Student: How does a binder cover a site that combines an exposed strand edge, greasy patches and scattered charges? The target is ribonuclease H from Candidatus Babeliales.

Target sequence: MKQMSLWDTPHVEKQEEQVVSWRLFIDGASKNNPGPAASGFVLFKNKEIICRQGFYLGIKTNNQAEYYALVLGIFFAKKYIKKTELLTIISDSQLLVRQMTGIYKVKDAGLRQLKDLSALWLRGYTFRVEHVLREYNKLADEMANRGVEKKISLPQEFLDCLKDHEITI

Starting minibinder: QEEEDAESLLANFDPLYTFDFVGPDGTPLTLRVVYPRNPTPEQLKAMEKFAKEMKEELKEKAKDDDFVVRQ

Computed backbone of the complex, before any changes:
Amino acid sequence: MKQMSLWDTPHVEKQEEQVVSWRLFIDGASKNNPGPAASGFVLFKNKEIICRQGFYLGIKTNNQAEYYALVLGIFFAKKYIKKTELLTIISDSQLLVRQMTGIYKVKDAGLRQLKDLSALWLRGYTFRVEHVLREYNKLADEMANRGVEKKISLPQEFLDCLKDHEITI
Amino acid sequence: QEEEDAESLLANFDPLYTFDFVGPDGTPLTLRVVYPRNPTPEQLKAMEKFAKEMKEELKEKAKDDDFVVRQ
């Protein structure tokens, strides 16, 4: 009976679920490389900002600030993202992108710890990396600058995680 | 204002290159080099330069037994 009495009821319209796309913009800033430094990130769910933070790091290099932005961004993003949802990590740092791909070795032991932590935390997640020009990473840059300006303290939960992985900030 | 900035950041990035590869630990990775809608000639040149550098560096790295580039 293919003409079931269901023709007399409204069709259950397919709700085309919009594909959820997460974008995590990251940026690090250091005033003198090394100097007063901070990490910033902005997390988007589709077009909506879900989380944005800037955190003061003390005296760090630009590259250190970039890697702390990566791990801080992932730390917060994991609170929202399901493992089956696509995460796009967006950076204007050519060095960070090259190092995340493995094209460049991370010779500094401290930075290698942070890279390895990012890989550990991303295990099981669906993600990709995008490189963009600096002018298209302005919101993350603003958050990093705010972190330096306001000297915003790192969350204790994050510091506890670093300690559990034997990472000294 | 944030909505305008979000539109700018999320608007119409098209990949110039997509690189699929397997890193040293066997994890598949995708790197995309993207450009904004309506790039200036200088912006396009910069992104093309980076993408060409990445392509050559990945080609050289592919000689390493632990590094696989998918095309």

Tutor: It has to satisfy backbone hydrogen bonds and bury nonpolar surface without stranding a charge. The structures and outcomes here are computed predictions, so experiments might tell a different story. Each candidate is compared with the reference, the best design so far.

Student: Take the binder edits Glu7Tyr and Leu31Glu. Glu7 forms a salt bridge with target Lys47, and Leu31 rests against target Val97, Thr101 and Val129.

Tutor: This candidate scores below the reference, with no reliable placement on the target. A carboxylate in that largely nonpolar patch is a plausible cause, though the salt bridge goes too.

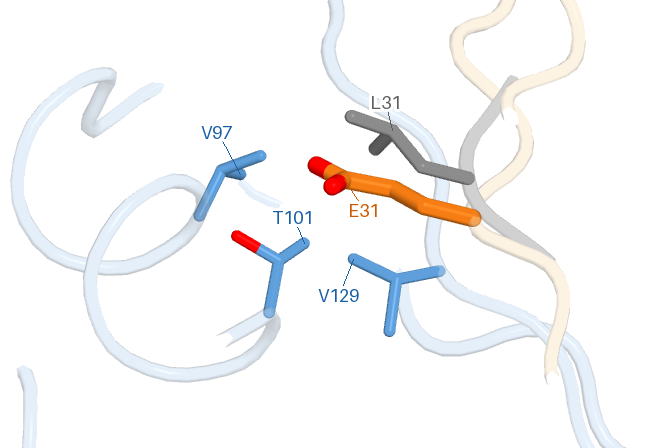
Leu31Glu overlaid on the reference pose, with the old side chain gray, the new one orange, and target Val97, Thr101 and Val129 blue. Here and below, any dashes link polar atoms that lie close in one sampled model; the description keeps to bonds found in a majority of the models.

Student: What about Arg32Asp and Glu57Trp? Arg32, on the binder's second strand, pairs with target Glu130, while Glu57, on its second helix, pairs with target Arg98.

Tutor: The pair scores below the reference, and its pose is uncertain. Giving up both salt bridges probably outweighs any relief of repulsion between Arg32 and target Arg128.

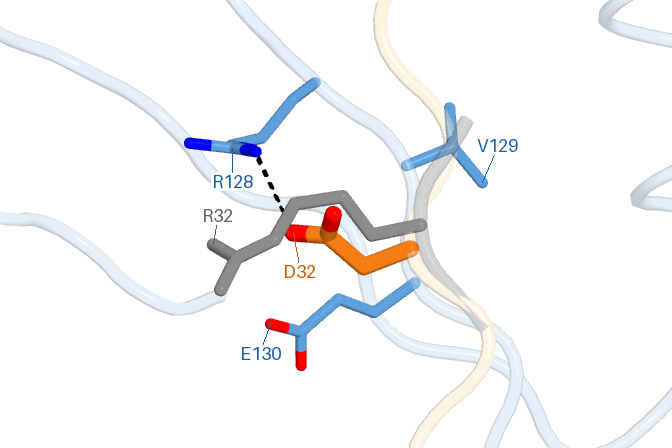
Arg32Asp beside target Arg128, Val129 and Glu130.

Student: And Leu10Gln with Met47His? Leu10 touches target Arg23, Phe44 and Lys47; Met47 touches target His131 and Leu133.

Tutor: That scores below the reference. No dependable pose emerges, but both edits make contact residues more polar, which may make them harder to bury.

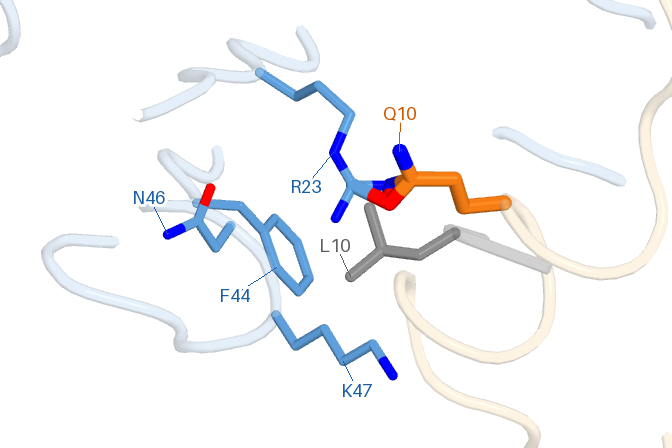
Leu10Gln near target Arg23, Phe44, Asn46 and Lys47.

Student: Suppose that same leucine takes Leu10Asp, alongside Leu58Pro, where Leu58 leans on target Ile103.

Tutor: It scores below the reference, without a convincing docking. Aspartate puts charge by an aromatic ring and proline tends to break helices, so either could be responsible.

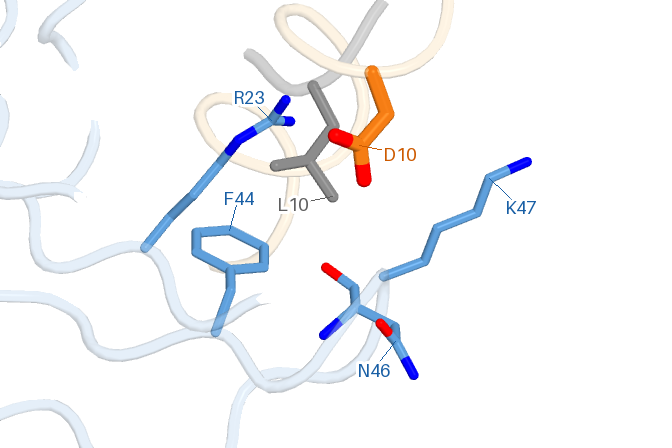
Leu10Asp overlaid on the reference pose, near target Arg23, Phe44 and Lys47.

Student: How about Glu53Tyr and Leu58Lys? Glu53 forms a salt bridge with target Arg98, and Leu58 covers target Ile103.

Tutor: This one scores far below the reference. Its placement is unresolved; perhaps the second helix loses a charged anchor and a nonpolar one together.

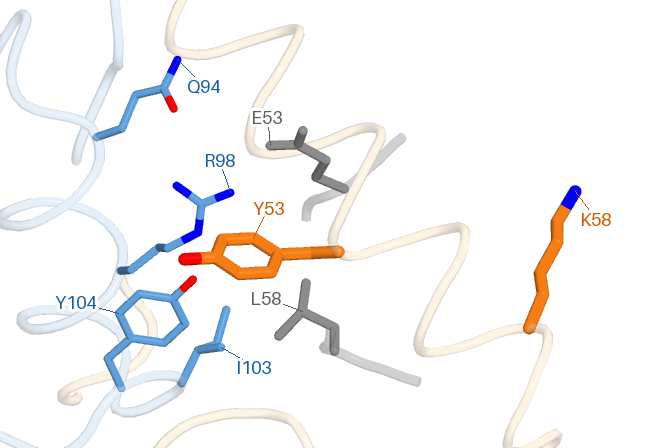
Glu53Tyr and Leu58Lys overlaid on the reference pose, near target Arg98 and Ile103.

Student: Consider Ala6Ile and Phe21Ile. Ala6, on the first helix, meets target Phe44; Phe21, on the first strand, meets target Thr101.

Tutor: The candidate scores above the reference and replaces it. Ile6 reaches target Ile49 as well as Phe44, and Ile21 keeps its contact. Binder Leu29 gains target Met100 and Val129, while binder Glu7 loses its salt bridge. Broader nonpolar contact may explain the gain, though neither edit is isolated.

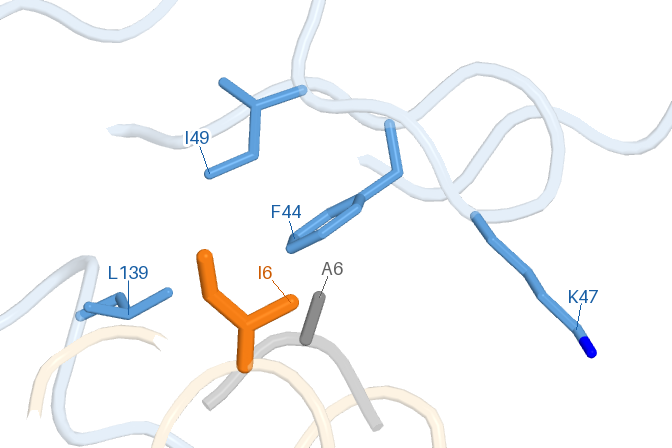
Ala6Ile among target Phe44, Lys47, Ile49 and Leu139.

Student: What of Leu9Gln and Phe67Leu? Leu9 contacts target Phe25, Tyr136 and Leu139, and loop residue Phe67 lies on target Gly102.

Tutor: They score about level with the reference, which stays. Gln9 hydrogen-bonds to the backbone of target Leu139, while Leu67 only grazes the target. The new bond may offset lost packing.

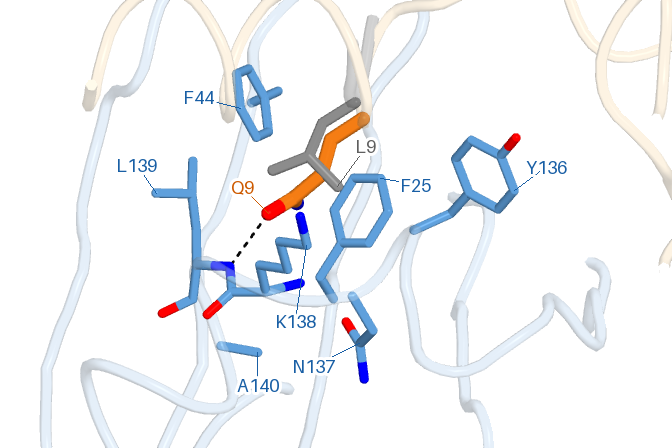
Leu9Gln near target Phe25, Tyr136, Asn137 and Leu139.

Student: And Ala11Asn with Gln43Asn? Ala11 has no lasting contact, whereas Gln43 hydrogen-bonds to target Glu135 and Tyr136.

Tutor: The score is essentially unchanged, so neither is kept. Asn11 merely brushes target Lys47, and Asn43 retains both hydrogen bonds, suggesting that a shorter amide suffices.

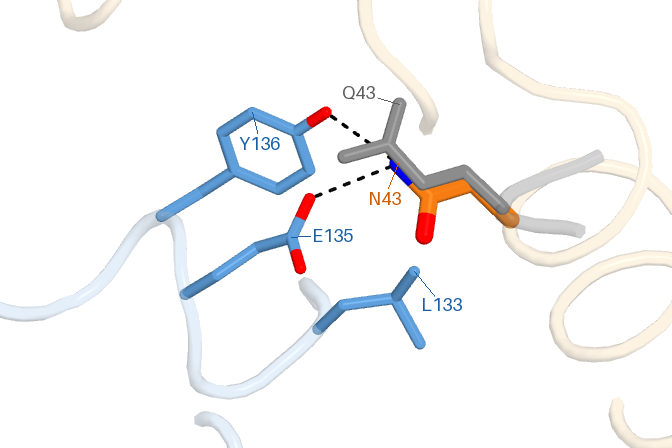
Gln43Asn beside target Leu133, Glu135 and Tyr136.

Student: Take Val33Phe and Phe50Ile. Val33, on the second strand, hardly reaches target His131; Phe50, on the second helix, touches target Gln94, Arg98 and His131.

Tutor: Together they score far above the reference, and both are carried forward. Phe33 now lies against His131, while Ile50 keeps Gln94 and His131. Moving the aromatic ring from helix to strand may improve the fit around that histidine, but the credit belongs to the pair.

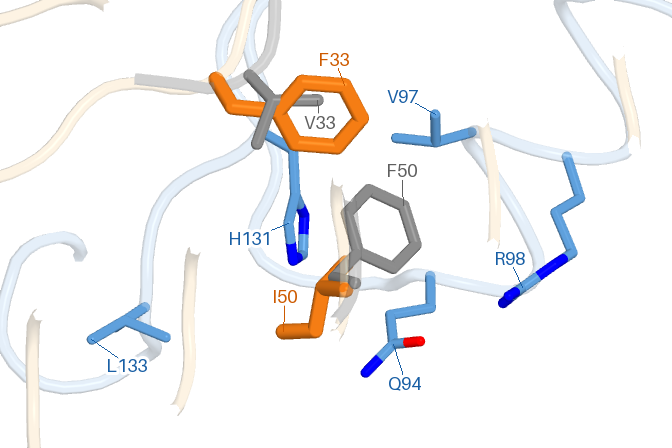
Val33Phe and Phe50Ile around target Gln94, Arg98 and His131.

Student: What happens with Leu10Met and Arg32Asn? Leu10 now only skims target Arg23, and Arg32 lies along target Arg128 while pairing with Glu130.

Tutor: The result scores below the reference. Met10 settles against Arg23, but Asn32 trades the salt bridge for a hydrogen bond, and binder Val34 loses its backbone bond to target His131. Looser strand pairing may be the cost.

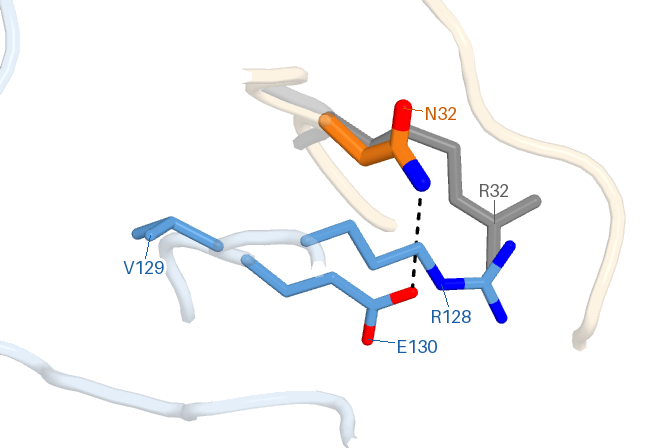
Arg32Asn beside target Arg128, Val129 and Glu130.

Student: How do Glu7Ile and Leu58His fare? Glu7 currently touches target Lys47, and Leu58 still meets target Ile103.

Tutor: They score far below the reference, with no trustworthy pose. Every replacement of Leu58 so far accompanies a drop, hinting that Ile103 prefers leucine as its neighbour, although each comes with another edit.

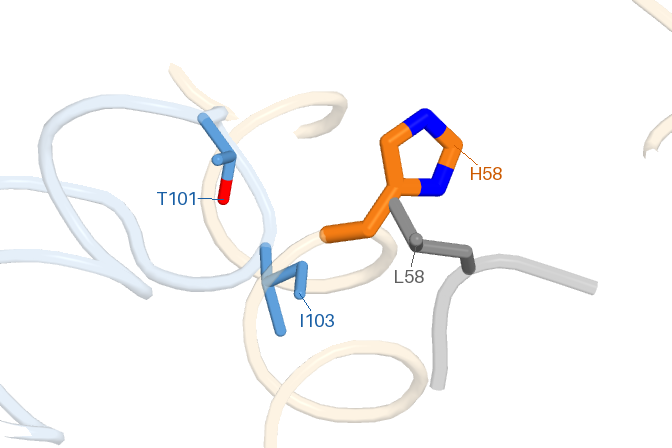
Leu58His overlaid on the reference pose, near target Thr101 and Ile103.

Student: Suppose Arg32Asn, at the salt bridge to target Glu130, comes with Ile50Thr, where Ile50 contacts target Gln94 and His131.

Tutor: That combination scores far below the reference. Thr50 hydrogen-bonds to Gln94 but leaves His131, and Asn32 keeps its backbone bonds without the charge pair. The new polar contact apparently cannot repay those losses.

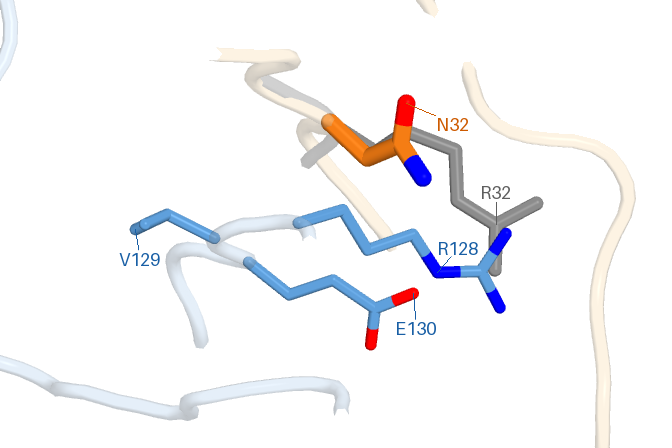
Arg32Asn with target Arg128, Val129 and Glu130.

Student: And Phe33Ala with Glu53Ile? Phe33 covers target His131, and Glu53 pairs with target Arg98.

Tutor: Here the score falls far below the reference, and the binder's position is unclear. Removing both the ring and the salt bridge likely strips support from strand and helix alike.

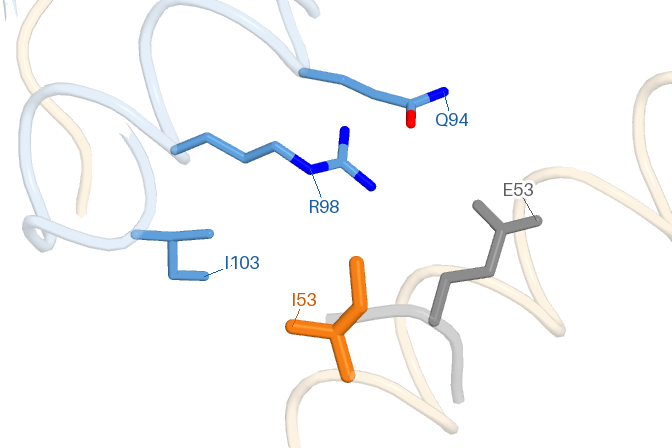
Glu53Ile overlaid on the reference pose, near target Gln94, Arg98 and Ile103.

Student: What about Leu29Ile with Arg32Asn? Leu29 nestles against target Met100, Phe127 and Val129, along the strand from Arg32 and its salt bridge.

Tutor: This candidate scores far below the reference and cannot be placed with confidence. Isoleucine branches nearer the backbone and may fit poorly, compounding the loss of arginine.

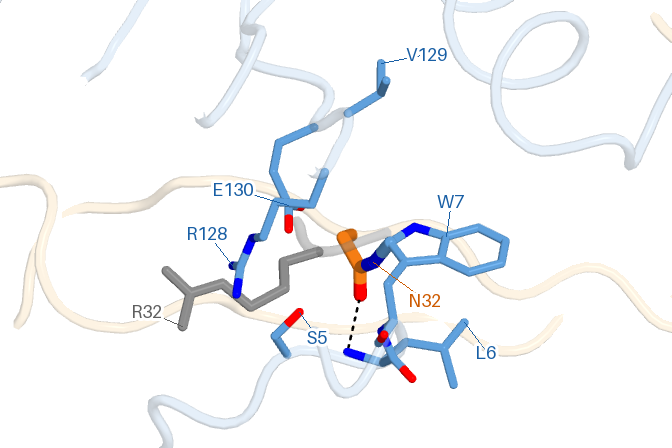
Arg32Asn near target Trp7, Arg128, Val129 and Glu130.

Student: Consider Glu57Asp and Lys61Arg. Glu57 pairs with target Arg98 and touches Ile103; Lys61 scarcely reaches target Gly102 and Ile103.

Tutor: Although both preserve charge, they score far below the reference. Asp57 keeps the salt bridge but loses its packing. Arg61 bonds to the Gly102 backbone and touches Ile103, yet approaches target Lys105. Shorter reach and repulsion between positive charges could both contribute.

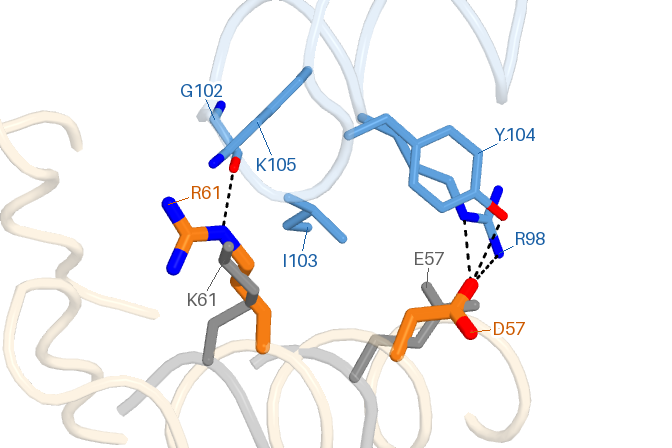
Glu57Asp and Lys61Arg near target Arg98, Gly102, Ile103 and Lys105.

Student: How about Glu7Ile with Pro39Ala? Glu7 touches target Lys47, while loop residue Pro39 has no consistent contact.

Tutor: This pair scores above the reference and takes its place. Ile7 lies against target Phe44 and Ile49, and Ala39 just grazes target Tyr136. Binder Ile6 shifts to target Leu139, and binder Leu10 gains target Tyr136 and a backbone hydrogen bond to Arg23. The first helix may sit better on this nonpolar patch, though the loop edit could also matter. This points to Leu58His as the likelier culprit in the earlier Glu7Ile candidate.

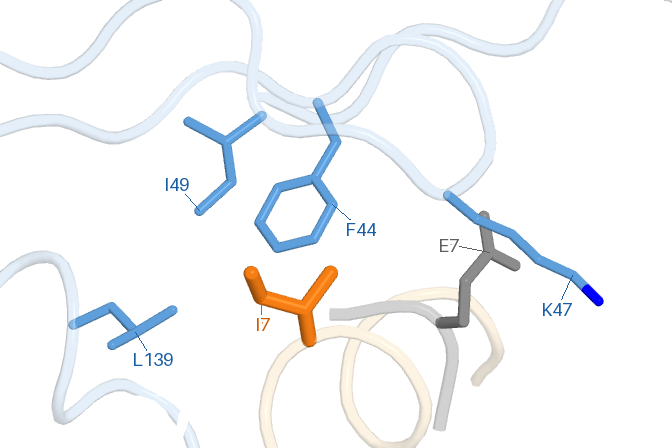
Glu7Ile near target Phe44, Lys47, Ile49 and Leu139, with the old binder overlaid on the new pose.

Student: Which design comes out best overall?

Tutor: That one, carrying Ala6Ile, Glu7Ile, Phe21Ile, Val33Phe, Pro39Ala and Phe50Ile. It scores far above the start, with a confidently predicted interface.

Final sequence: QEEEDIISLLANFDPLYTFDIVGPDGTPLTLRFVYPRNATPEQLKAMEKIAKEMKEELKEKAKDDDFVVRQ

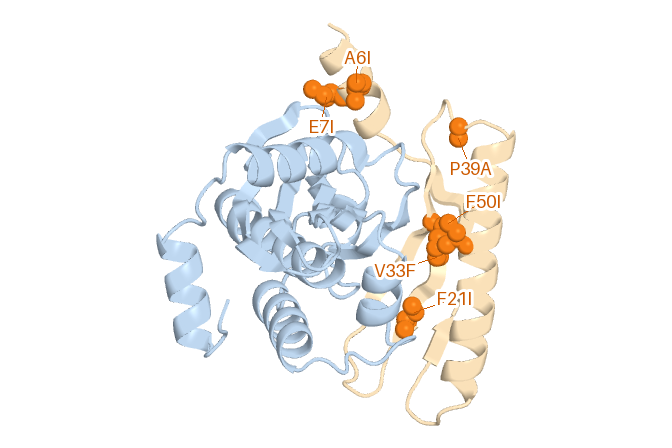
The final complex, with the target pale blue, the binder pale orange and side chains that differ from the start as orange spheres.

Student: So what does this target want from a binder?

Tutor: The predictions favor a strand whose residues 30, 32 and 34 pair with the backbone of target Val129 and His131. Along it, binder Leu29 and Leu31 cover nonpolar surface, Arg32 meets target Glu130, and Phe33, introduced together with Ile50, covers target His131.

On the binder's first helix, they favor nonpolar residues at 6, 7 and 10, facing target Phe44, Ile49, Tyr136 and Leu139. On the second, they favor an amide at 43, glutamates at 53 and 57 for target Arg98, and leucine at 58 for target Ile103.

They disfavor polar replacements at binder positions 10, 31, 47, 50 and 58, losing Arg32, and shortening Glu57. Since the edits all come in pairs, each preference for a single position remains an inference.